# Tracing substitutions in an antibody Fv against a Cro-like protein

The starting design is an antibody Fv, a pair of heavy-chain and light-chain variable domains, modelled in complex with a Cro-like protein.

Target sequence: MQLLLYEARKKAGYTQKDIADKLGISETAYRQKELDQYEFKLTEMFKIADILDKDIGDIFTRKTSRKVE

Starting design: VH: EVQLVQSGAEVKKPGASVKVSCKASGYTFTGYAMHWVRQAPGQGLEWIGYINPNLGRTTYRRKFQGRVTMTADTSTSTVYMELSSLRSEDTAVYYCARLMTEGDGPGLGYWGQGTLVTVSS VL: DVQVTQSPSSLSASVGDRVTITCRSSQSLQDDDGDNLLSWYLHKPGKAPQLLIYEASKRASGVPDRFSGSGSGTDFTLTISSLQPEDFATYYCQQYYDNLYTFGQGTKVEIK

The predicted pose of the binder on its target:
Amino acid sequence: MQLLLYEARKKAGYTQKDIADKLGISETAYRQKELDQYEFKLTEMFKIADILDKDIGDIFTRKTSRKVE
Amino acid sequence: EVQLVQSGAEVKKPGASVKVSCKASGYTFTGYAMHWVRQAPGQGLEWIGYINPNLGRTTYRRKFQGRVTMTADTSTSTVYMELSSLRSEDTAVYYCARLMTEGDGPGLGYWGQGTLVTVSS
Amino acid sequence: DVQVTQSPSSLSASVGDRVTITCRSSQSLQDDDGDNLLSWYLHKPGKAPQLLIYEASKRASGVPDRFSGSGSGTDFTLTISSLQPEDFATYYCQQYYDNLYTFGQGTKVEIK
Repeated sequence: MQLLLYEARKKAGYTQKDIADKLGISETAYRQKELDQYEFKLTEMFKIADILDKDIGDIFTRKTSRKVE
Repeated sequence: EVQLVQSGAEVKKPGASVKVSCKASGYTFTGYAMHWVRQAPGQGLEWIGYINPNLGRTTYRRKFQGRVTMTADTSTSTVYMELSSLRSEDTAVYYCARLMTEGDGPGLGYWGQGTLVTVSS
Repeated sequence: DVQVTQSPSSLSASVGDRVTITCRSSQSLQDDDGDNLLSWYLHKPGKAPQLLIYEASKRASGVPDRFSGSGSGTDFTLTISSLQPEDFATYYCQQYYDNLYTFGQGTKVEIK
């Protein structure tokens, strides 16, 4: 799971559908990428960073998975 | 075109570990998670977890947490699933599986041939 | 955790019969787009499982049109309109609404 993305999206008050609509992809496609089933394209990462007003490094991580508490 | 080829059958004693391989071809290996599913004799399909092979991030079903380890080798396009502290109830056919291509919907559309793991005393 | 339960556990049928199998979820599987995040699989001994239906009602590529899925929210049905000899198998529903990808316990379709 992209944990920093999940937390930043929730803090900004966006649903998965809200972000998906802004990217022009389905909610299912976005969810699967947030869950690490598919990779985000670099263009998608930049758009998400702009939507959330964050740097890419503040929302995308390369760390191993951890449990959501 | 997508192919998932698994390692051969294994016979193990209780308390041992087993490591099953799944070699992928016909797609961009790092673009898709790899799932593992098993079926014990006379039982249904049981989902174990998945690995993102690019980042090495894993998600495991709670039942397997602490006993399962999934790894990926991007240089060989191969995923491994290791199950430790084997018990007789771990006797099963183990499958690797991948979701359908992005845009085609999220079902497990591609499956390996299965690997029989037998745990017997 | 999301749980899915199938009914019946097994059934006997003849070639040409219409067969229905149900899957019930412990919570709604519908996302905000209105898509139902449930798949159906066919599994025969000695073979890999085969995806039949995704998003509750969409046939996977190469799946015959005698297989259809329906339902929404918590209640889902797989229908085989005219059972063929190759359709005697065990059928599984699977939810993918959450991160855990849970299978139902299976429904065995046997020759009568």

Every structure and outcome here is computed rather than measured, with each effect drawn from a comparison of predicted interfaces. Numbering runs sequentially along each chain and follows no antibody scheme.

The heavy chain sits mainly on a target loop containing Asp36, Gln37 and Tyr38. Heavy-chain Ala33, His35 and Tyr50 gather around Gln37 along with light-chain Tyr101, while heavy-chain Tyr32, Leu99 and Glu102 rest against Tyr38. Heavy-chain Arg57 pairs with Asp36 and reaches toward the target's C-terminal segment.

In CDR-L1, light-chain Asp31, Asp32 and Asp33 face a helical patch of mixed charge that includes target Lys17, Asp21, Glu27 and Arg31. Each variant is built on, and compared with, the best design so far, called the incumbent.

## Heavy-chain A33Y

Heavy-chain Ala33, in CDR-H1, lies against target Gln37, and their backbones share a hydrogen bond. Under A33Y, the predicted affinity of the binder moves sharply downward.

The variant cannot be placed reliably on the target, so its contacts are unknown. A backbone hydrogen bond requires close approach, which probably leaves no room for a tyrosine ring. The starting design remains the incumbent.

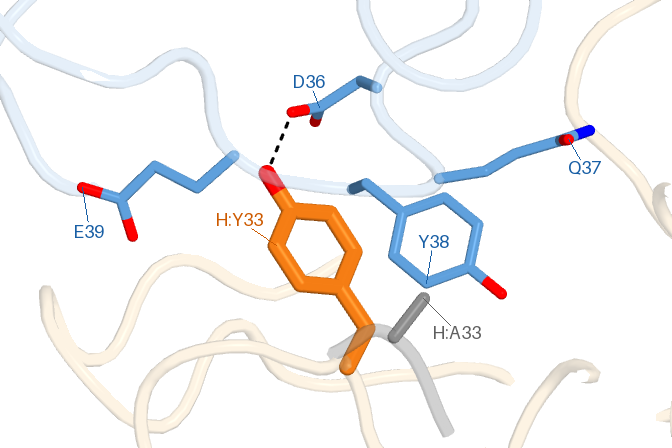
Heavy-chain A33Y is shown with the old side chain in gray, the new one in orange, and target Asp36, Gln37, Tyr38 and Glu39 in blue. Throughout, dashed lines are the polar contacts of just the one model drawn; the discussion ignores those that don't recur across predictions.

## Light-chain D31S

Light-chain Asp31 forms a salt bridge with target Arg31 and a hydrogen bond to Thr28, but it also presses against the negatively charged Glu27. In the D31S variant, predicted recognition of the target is better.

Ser31 hydrogen-bonds to target Glu27, and light-chain Tyr97 gains a backbone hydrogen bond to target Arg31. Relief of the repulsion between two carboxylates seems to be worth more than the lost salt bridge. D31S is carried forward.

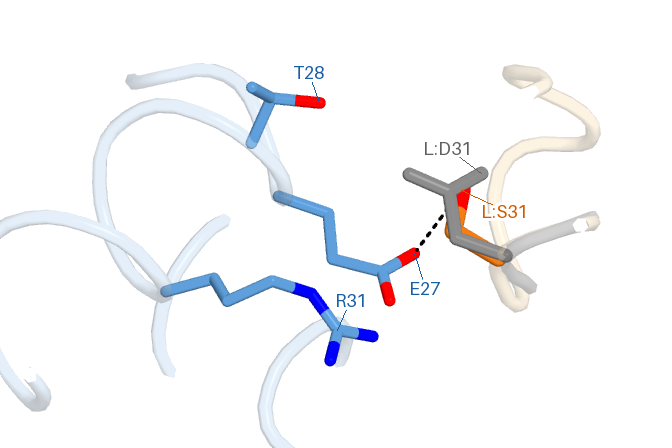
Light-chain D31S is shown with target Glu27, Thr28 and Arg31.

## Heavy-chain T101D

Heavy-chain Thr101, in CDR-H3, only grazes target Tyr38. The predicted affinity of the T101D variant, set against the incumbent, comes out about even.

Asp101 is just as peripheral, so its new charge probably has little to attract or repel. The incumbent stays as it is.

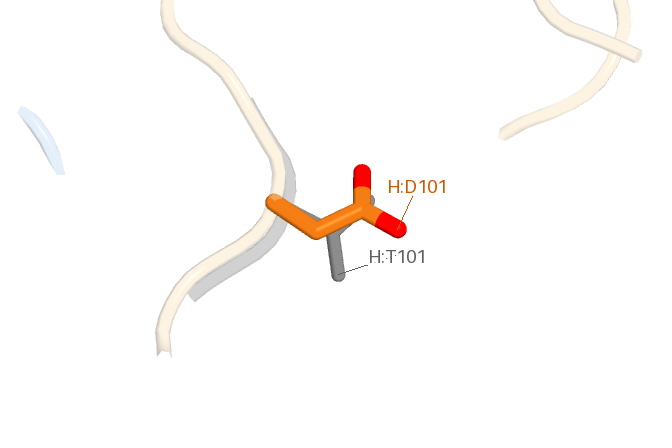
Heavy-chain T101D is shown with no target residue near enough to be drawn.

## Light-chain D32F/D33P

Light-chain Asp32 and Asp33 both lie against target Lys17 and make backbone hydrogen bonds to Glu27, despite sharing its charge. Asp33 also forms a salt bridge with Lys17. Given D32F/D33P, predicted binding to the target drops steeply.

No trustworthy arrangement of the complex emerges. Proline removes a backbone NH and a charge while restricting the loop's shape, and phenylalanine brings a large nonpolar ring to a charged surface. Either could be responsible, and neither is kept.

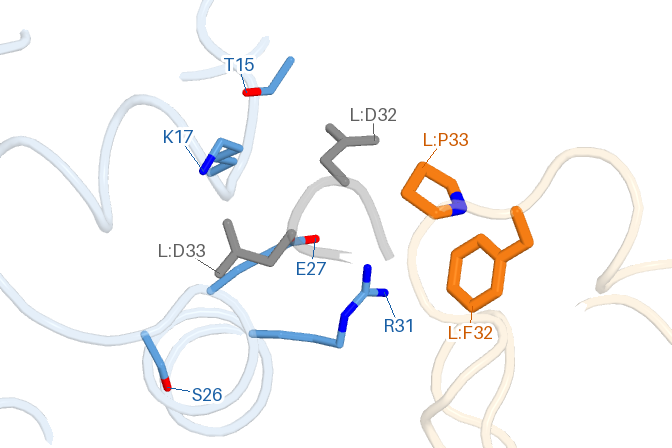
Light-chain D32F/D33P is laid onto the earlier design's pose beside target Thr15, Lys17, Ser26, Glu27 and Arg31.

## Heavy-chain L99P/T101D

Here L99P/T101D is examined in CDR-H3, where heavy-chain Leu99 contacts target Gln37 and Tyr38 and Thr101 skims Tyr38. Predicted binding to the target is enhanced by the pair.

Pro99 keeps the contact with Tyr38, while Asp101 stays at the margin. Nearby, heavy-chain Tyr50 shifts its packing from target Gln37 to Leu35, and heavy-chain Asn52 bonds to the side chain of target Asp36 instead of its backbone.

Because T101D alone makes little difference to the same incumbent, L99P is the likely source of the gain, perhaps by stiffening the base of the loop. Both substitutions enter the new incumbent.

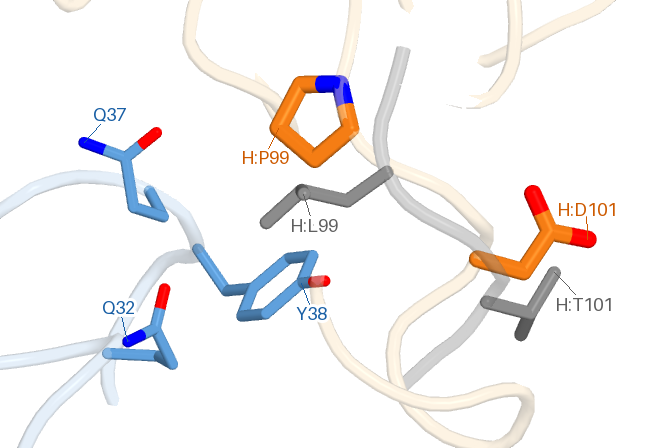
Heavy-chain L99P/T101D is shown with target Gln32, Gln37 and Tyr38.

## Heavy-chain R57H

In the incumbent, heavy-chain Arg57 of CDR-H2 engages the target through a salt bridge with Asp36. The binder bearing R57H is predicted to outperform the incumbent.

His57 both rests on target Asp36 and hydrogen-bonds to it. It also bonds to the backbone of target Thr61 and Lys63, as arginine does in the starting design. A compact ring may serve both target segments with less loss of flexibility than a long side chain suffers. R57H is carried forward.

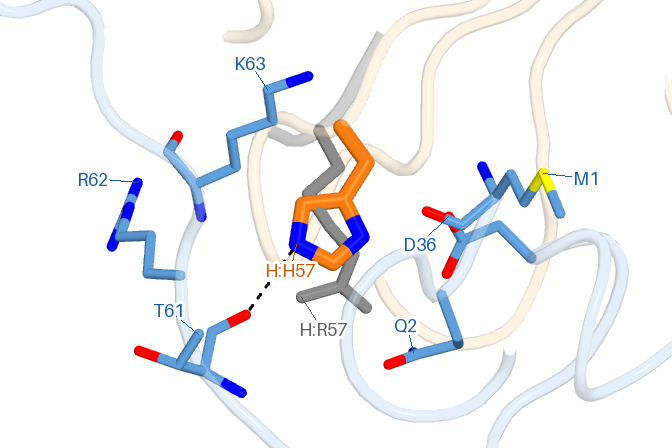
Heavy-chain R57H is shown with target Met1, Gln2, Asp36, Thr61, Arg62 and Lys63.

## Heavy-chain L55M

Heavy-chain Leu55, also in CDR-H2, makes only glancing contact with target Gln2, Asp36 and the stretch from Thr61 to Lys63. Under L55M, the computed affinity hardly moves.

Met55 settles against target Thr61 and Arg62, and its backbone bonds to that of Lys63. These added contacts bring no clear advantage, for reasons the structure does not reveal. Leu55 stays.

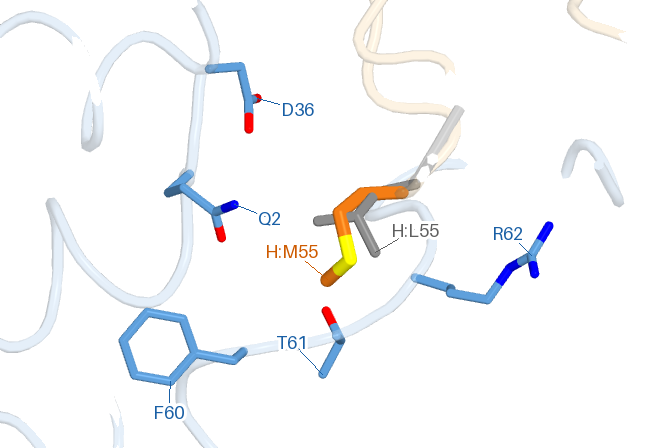
Heavy-chain L55M is shown with target Gln2, Asp36, Phe60, Thr61 and Arg62.

## Heavy-chain A33Q

Heavy-chain Ala33 still sits against target Gln37, backbone bonded to backbone. In the A33Q variant, predicted recognition of the target is far poorer.

The complex is too uncertain for contacts to be read. Flexible glutamine and aromatic tyrosine fare alike here, which suggests that size is their shared problem. The incumbent keeps Ala33.

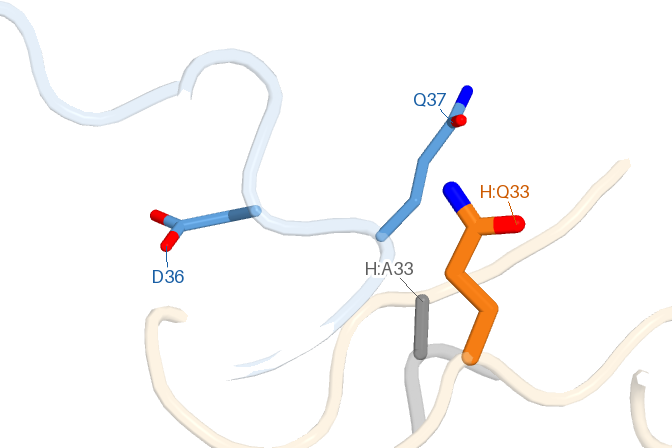
Heavy-chain A33Q is shown with target Asp36 and Gln37.

## Light-chain S31K

In the current incumbent, light-chain Ser31 only brushes target Glu27 and Arg31. The predicted affinity of the S31K variant comes out far behind that of the incumbent.

The lysine places its positive charge near target Arg31. Light-chain Asp32 loses its packing against target Lys17 and its backbone bond to Glu27, and light-chain Asp33 loses its salt bridge. Repulsion probably unsettles CDR-L1 by more than new hydrogen bonds elsewhere can repay. Ser31 stays.

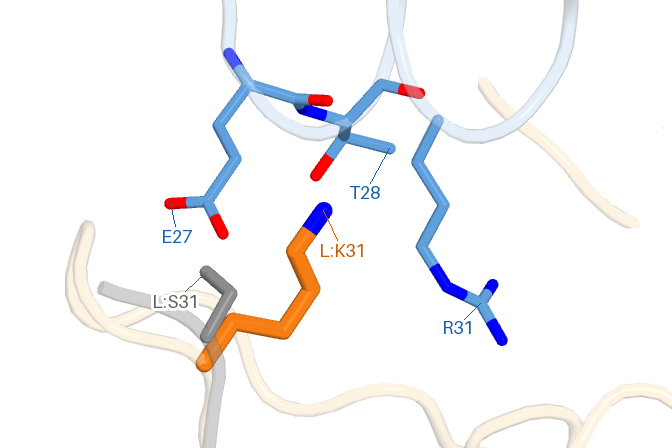
Light-chain S31K is shown with target Glu27, Thr28 and Arg31.

## Heavy-chain N54H

Heavy-chain Asn54 lies in CDR-H2, just within reach of target Glu39 and Arg62. Given N54H, modelled binding stays roughly level.

His54 hydrogen-bonds to target Glu39 and makes a backbone bond to Arg62. At the edge of an interface, such bonds may simply replace similar ones to water. The substitution is not adopted.

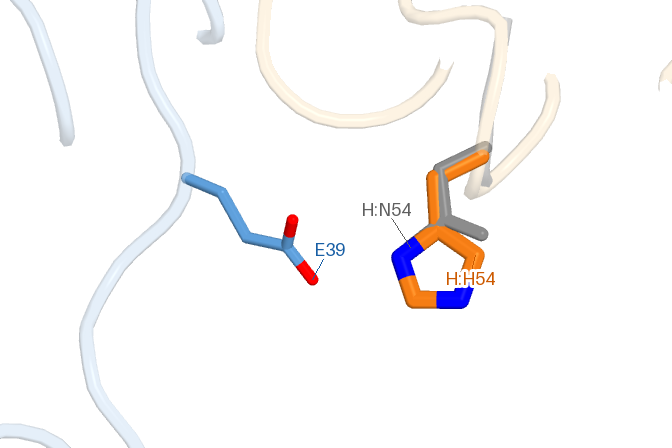
Heavy-chain N54H is shown with target Glu39.

## Heavy-chain G31K / light-chain N99D

Here G31K/N99D is examined. Heavy-chain Gly31, in CDR-H1, lightly touches target Gln37 through Glu39, and light-chain Asn99, in CDR-L3, rests on target Leu35. Predicted binding is essentially unaffected by the pair.

Lys31 makes a backbone-to-backbone bond with target Glu39, and Asp99 contacts target Met1 as well as Leu35. Neither new charge finds a salt-bridge partner, which may explain the even result. Neither substitution is kept.

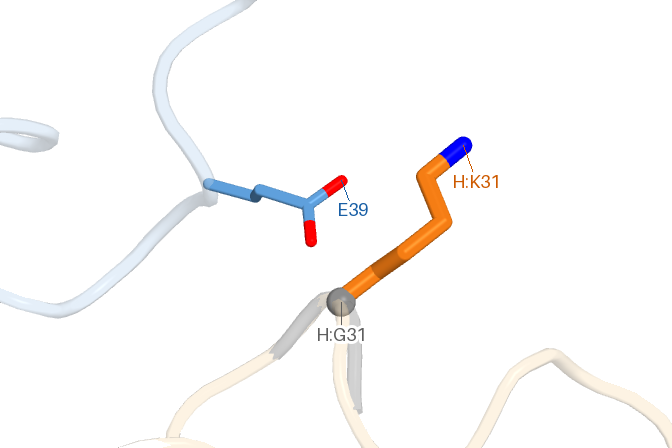
Heavy-chain G31K is shown with target Glu39.

## Heavy-chain Y32S / light-chain D32Y

Heavy-chain Tyr32, in CDR-H1, leans on target Tyr38, while light-chain Asp32 contacts target Lys17 and makes a backbone bond to Glu27. The binder bearing Y32S/D32Y is predicted to underperform the incumbent by a wide margin.

The heavy-chain serine scarcely reaches target Gln37 and Tyr38. The light-chain tyrosine keeps the backbone bond and spreads over target Thr15, Lys17 and Glu27. Lost aromatic packing against Tyr38 is a plausible cause, but the two effects cannot be separated. The incumbent stands.

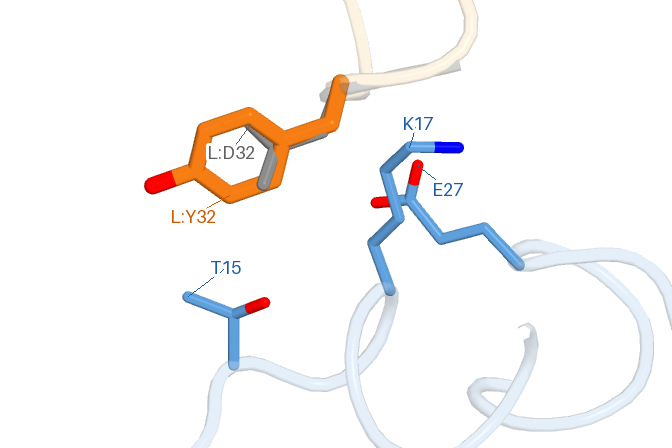
Light-chain D32Y is shown with target Thr15, Lys17 and Glu27.

## Heavy-chain T30I/Y32R

Heavy-chain Thr30 has only faint contact with target Glu39, whereas heavy-chain Tyr32 lies against target Tyr38. Under T30I/Y32R, the predicted affinity moves downward.

Ile30 remains peripheral, and Arg32 still contacts Tyr38. Arginine may be an imperfect stand-in for an aromatic ring, although a cost from T30I cannot be excluded. Neither is carried forward.

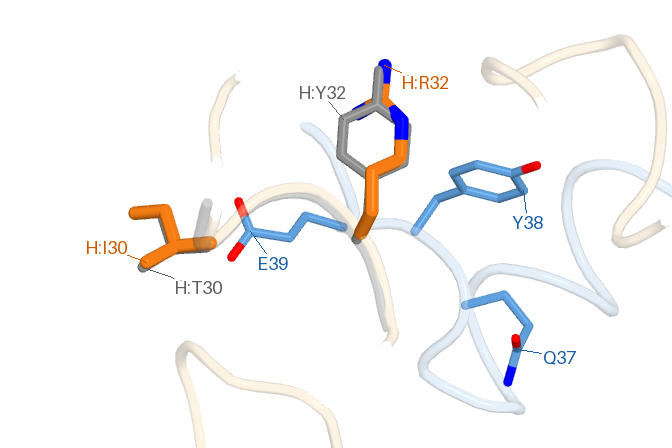
Heavy-chain T30I/Y32R is shown with target Gln37, Tyr38 and Glu39.

## Heavy-chain Y50F

Heavy-chain Tyr50, in CDR-H2, rests against target Leu35 and hydrogen-bonds to its backbone. In the Y50F variant, predicted recognition of the target is poorer.

Phe50 contacts target Asp36 and Gln37 instead, and the hydrogen bond is gone. Since the two side chains differ only by a hydroxyl, that group probably anchors the ring to the target's backbone. Tyr50 stays.

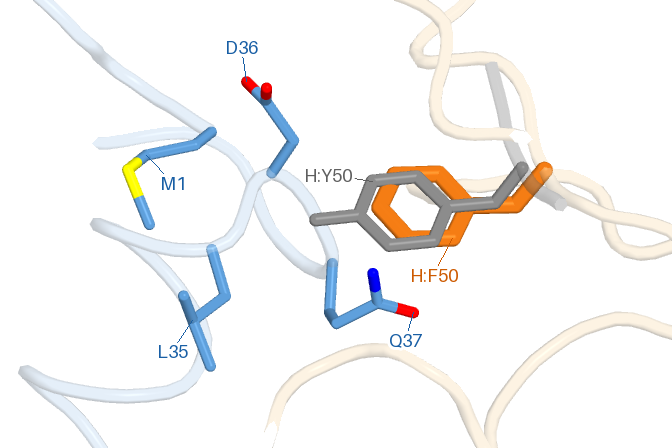
Heavy-chain Y50F is shown with target Met1, Leu35, Asp36 and Gln37.

## Light-chain S31N

Light-chain Ser31 sits loosely beside target Glu27 and Arg31. Set against the incumbent, the predicted affinity of the S31N variant comes out about even.

Asn31 contacts target Glu27 and hydrogen-bonds to Thr28, while light-chain Tyr101 loses its hold on target Gln37. Taken with aspartate, serine and lysine, this suggests that neutrality matters here, since either charge meets a like charge on the target. The incumbent is unchanged.

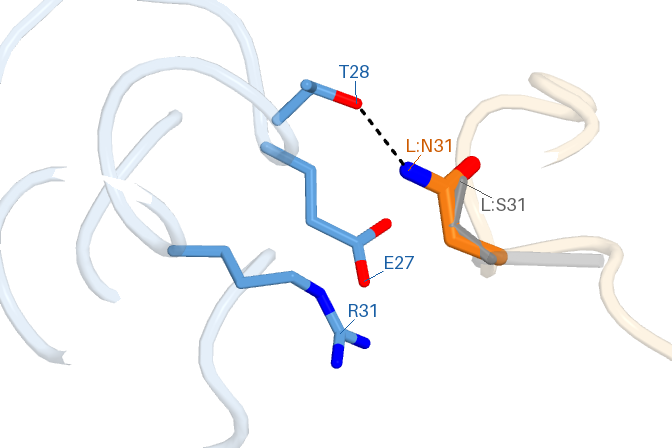
Light-chain S31N is shown with target Glu27, Thr28 and Arg31.

## The final design: heavy-chain R57H/L99P/T101D with light-chain D31S

The last incumbent is the best design overall. It is predicted to bind far better than the starting design, though confidence in its modelled interface is only moderate.

Final design: VH: EVQLVQSGAEVKKPGASVKVSCKASGYTFTGYAMHWVRQAPGQGLEWIGYINPNLGHTTYRRKFQGRVTMTADTSTSTVYMELSSLRSEDTAVYYCARPMDEGDGPGLGYWGQGTLVTVSS VL: DVQVTQSPSSLSASVGDRVTITCRSSQSLQSDDGDNLLSWYLHKPGKAPQLLIYEASKRASGVPDRFSGSGSGTDFTLTISSLQPEDFATYYCQQYYDNLYTFGQGTKVEIK

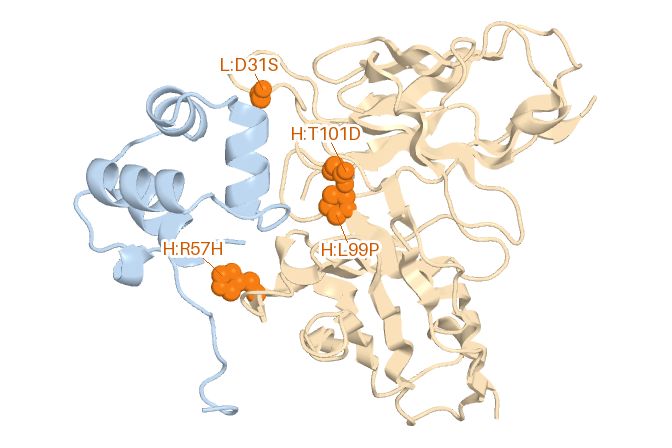
The whole final complex is shown with the target in pale blue, the binder in pale orange, and the side chains that differ from the start as orange spheres.

## What this target wants from a binder

The predictions favor a close fit around target Leu35 through Tyr38. On the heavy chain, that means a very small residue at 33, a tyrosine with its hydroxyl at 50, histidine over arginine at 57, and probably proline at 99 and an aromatic ring at 32. Heavy-chain His35, Asn52 and Glu102 and light-chain Tyr101 supply further polar contacts, although no variant tests them.

At the helical patch, the predictions favor a small, neutral, polar residue at light-chain 31, either serine or asparagine. They also support keeping light-chain Asp32 and Asp33 beside target Lys17, though that evidence comes only from paired substitutions.

The changes they argue against are bulk at heavy-chain 33, loss of the hydroxyl at heavy-chain 50, and charge of either sign at light-chain 31. Marginal positions such as heavy-chain 54, 55 and 101 tolerate the substitutions tried, but even where these add contacts, they bring no clear gain in predicted binding.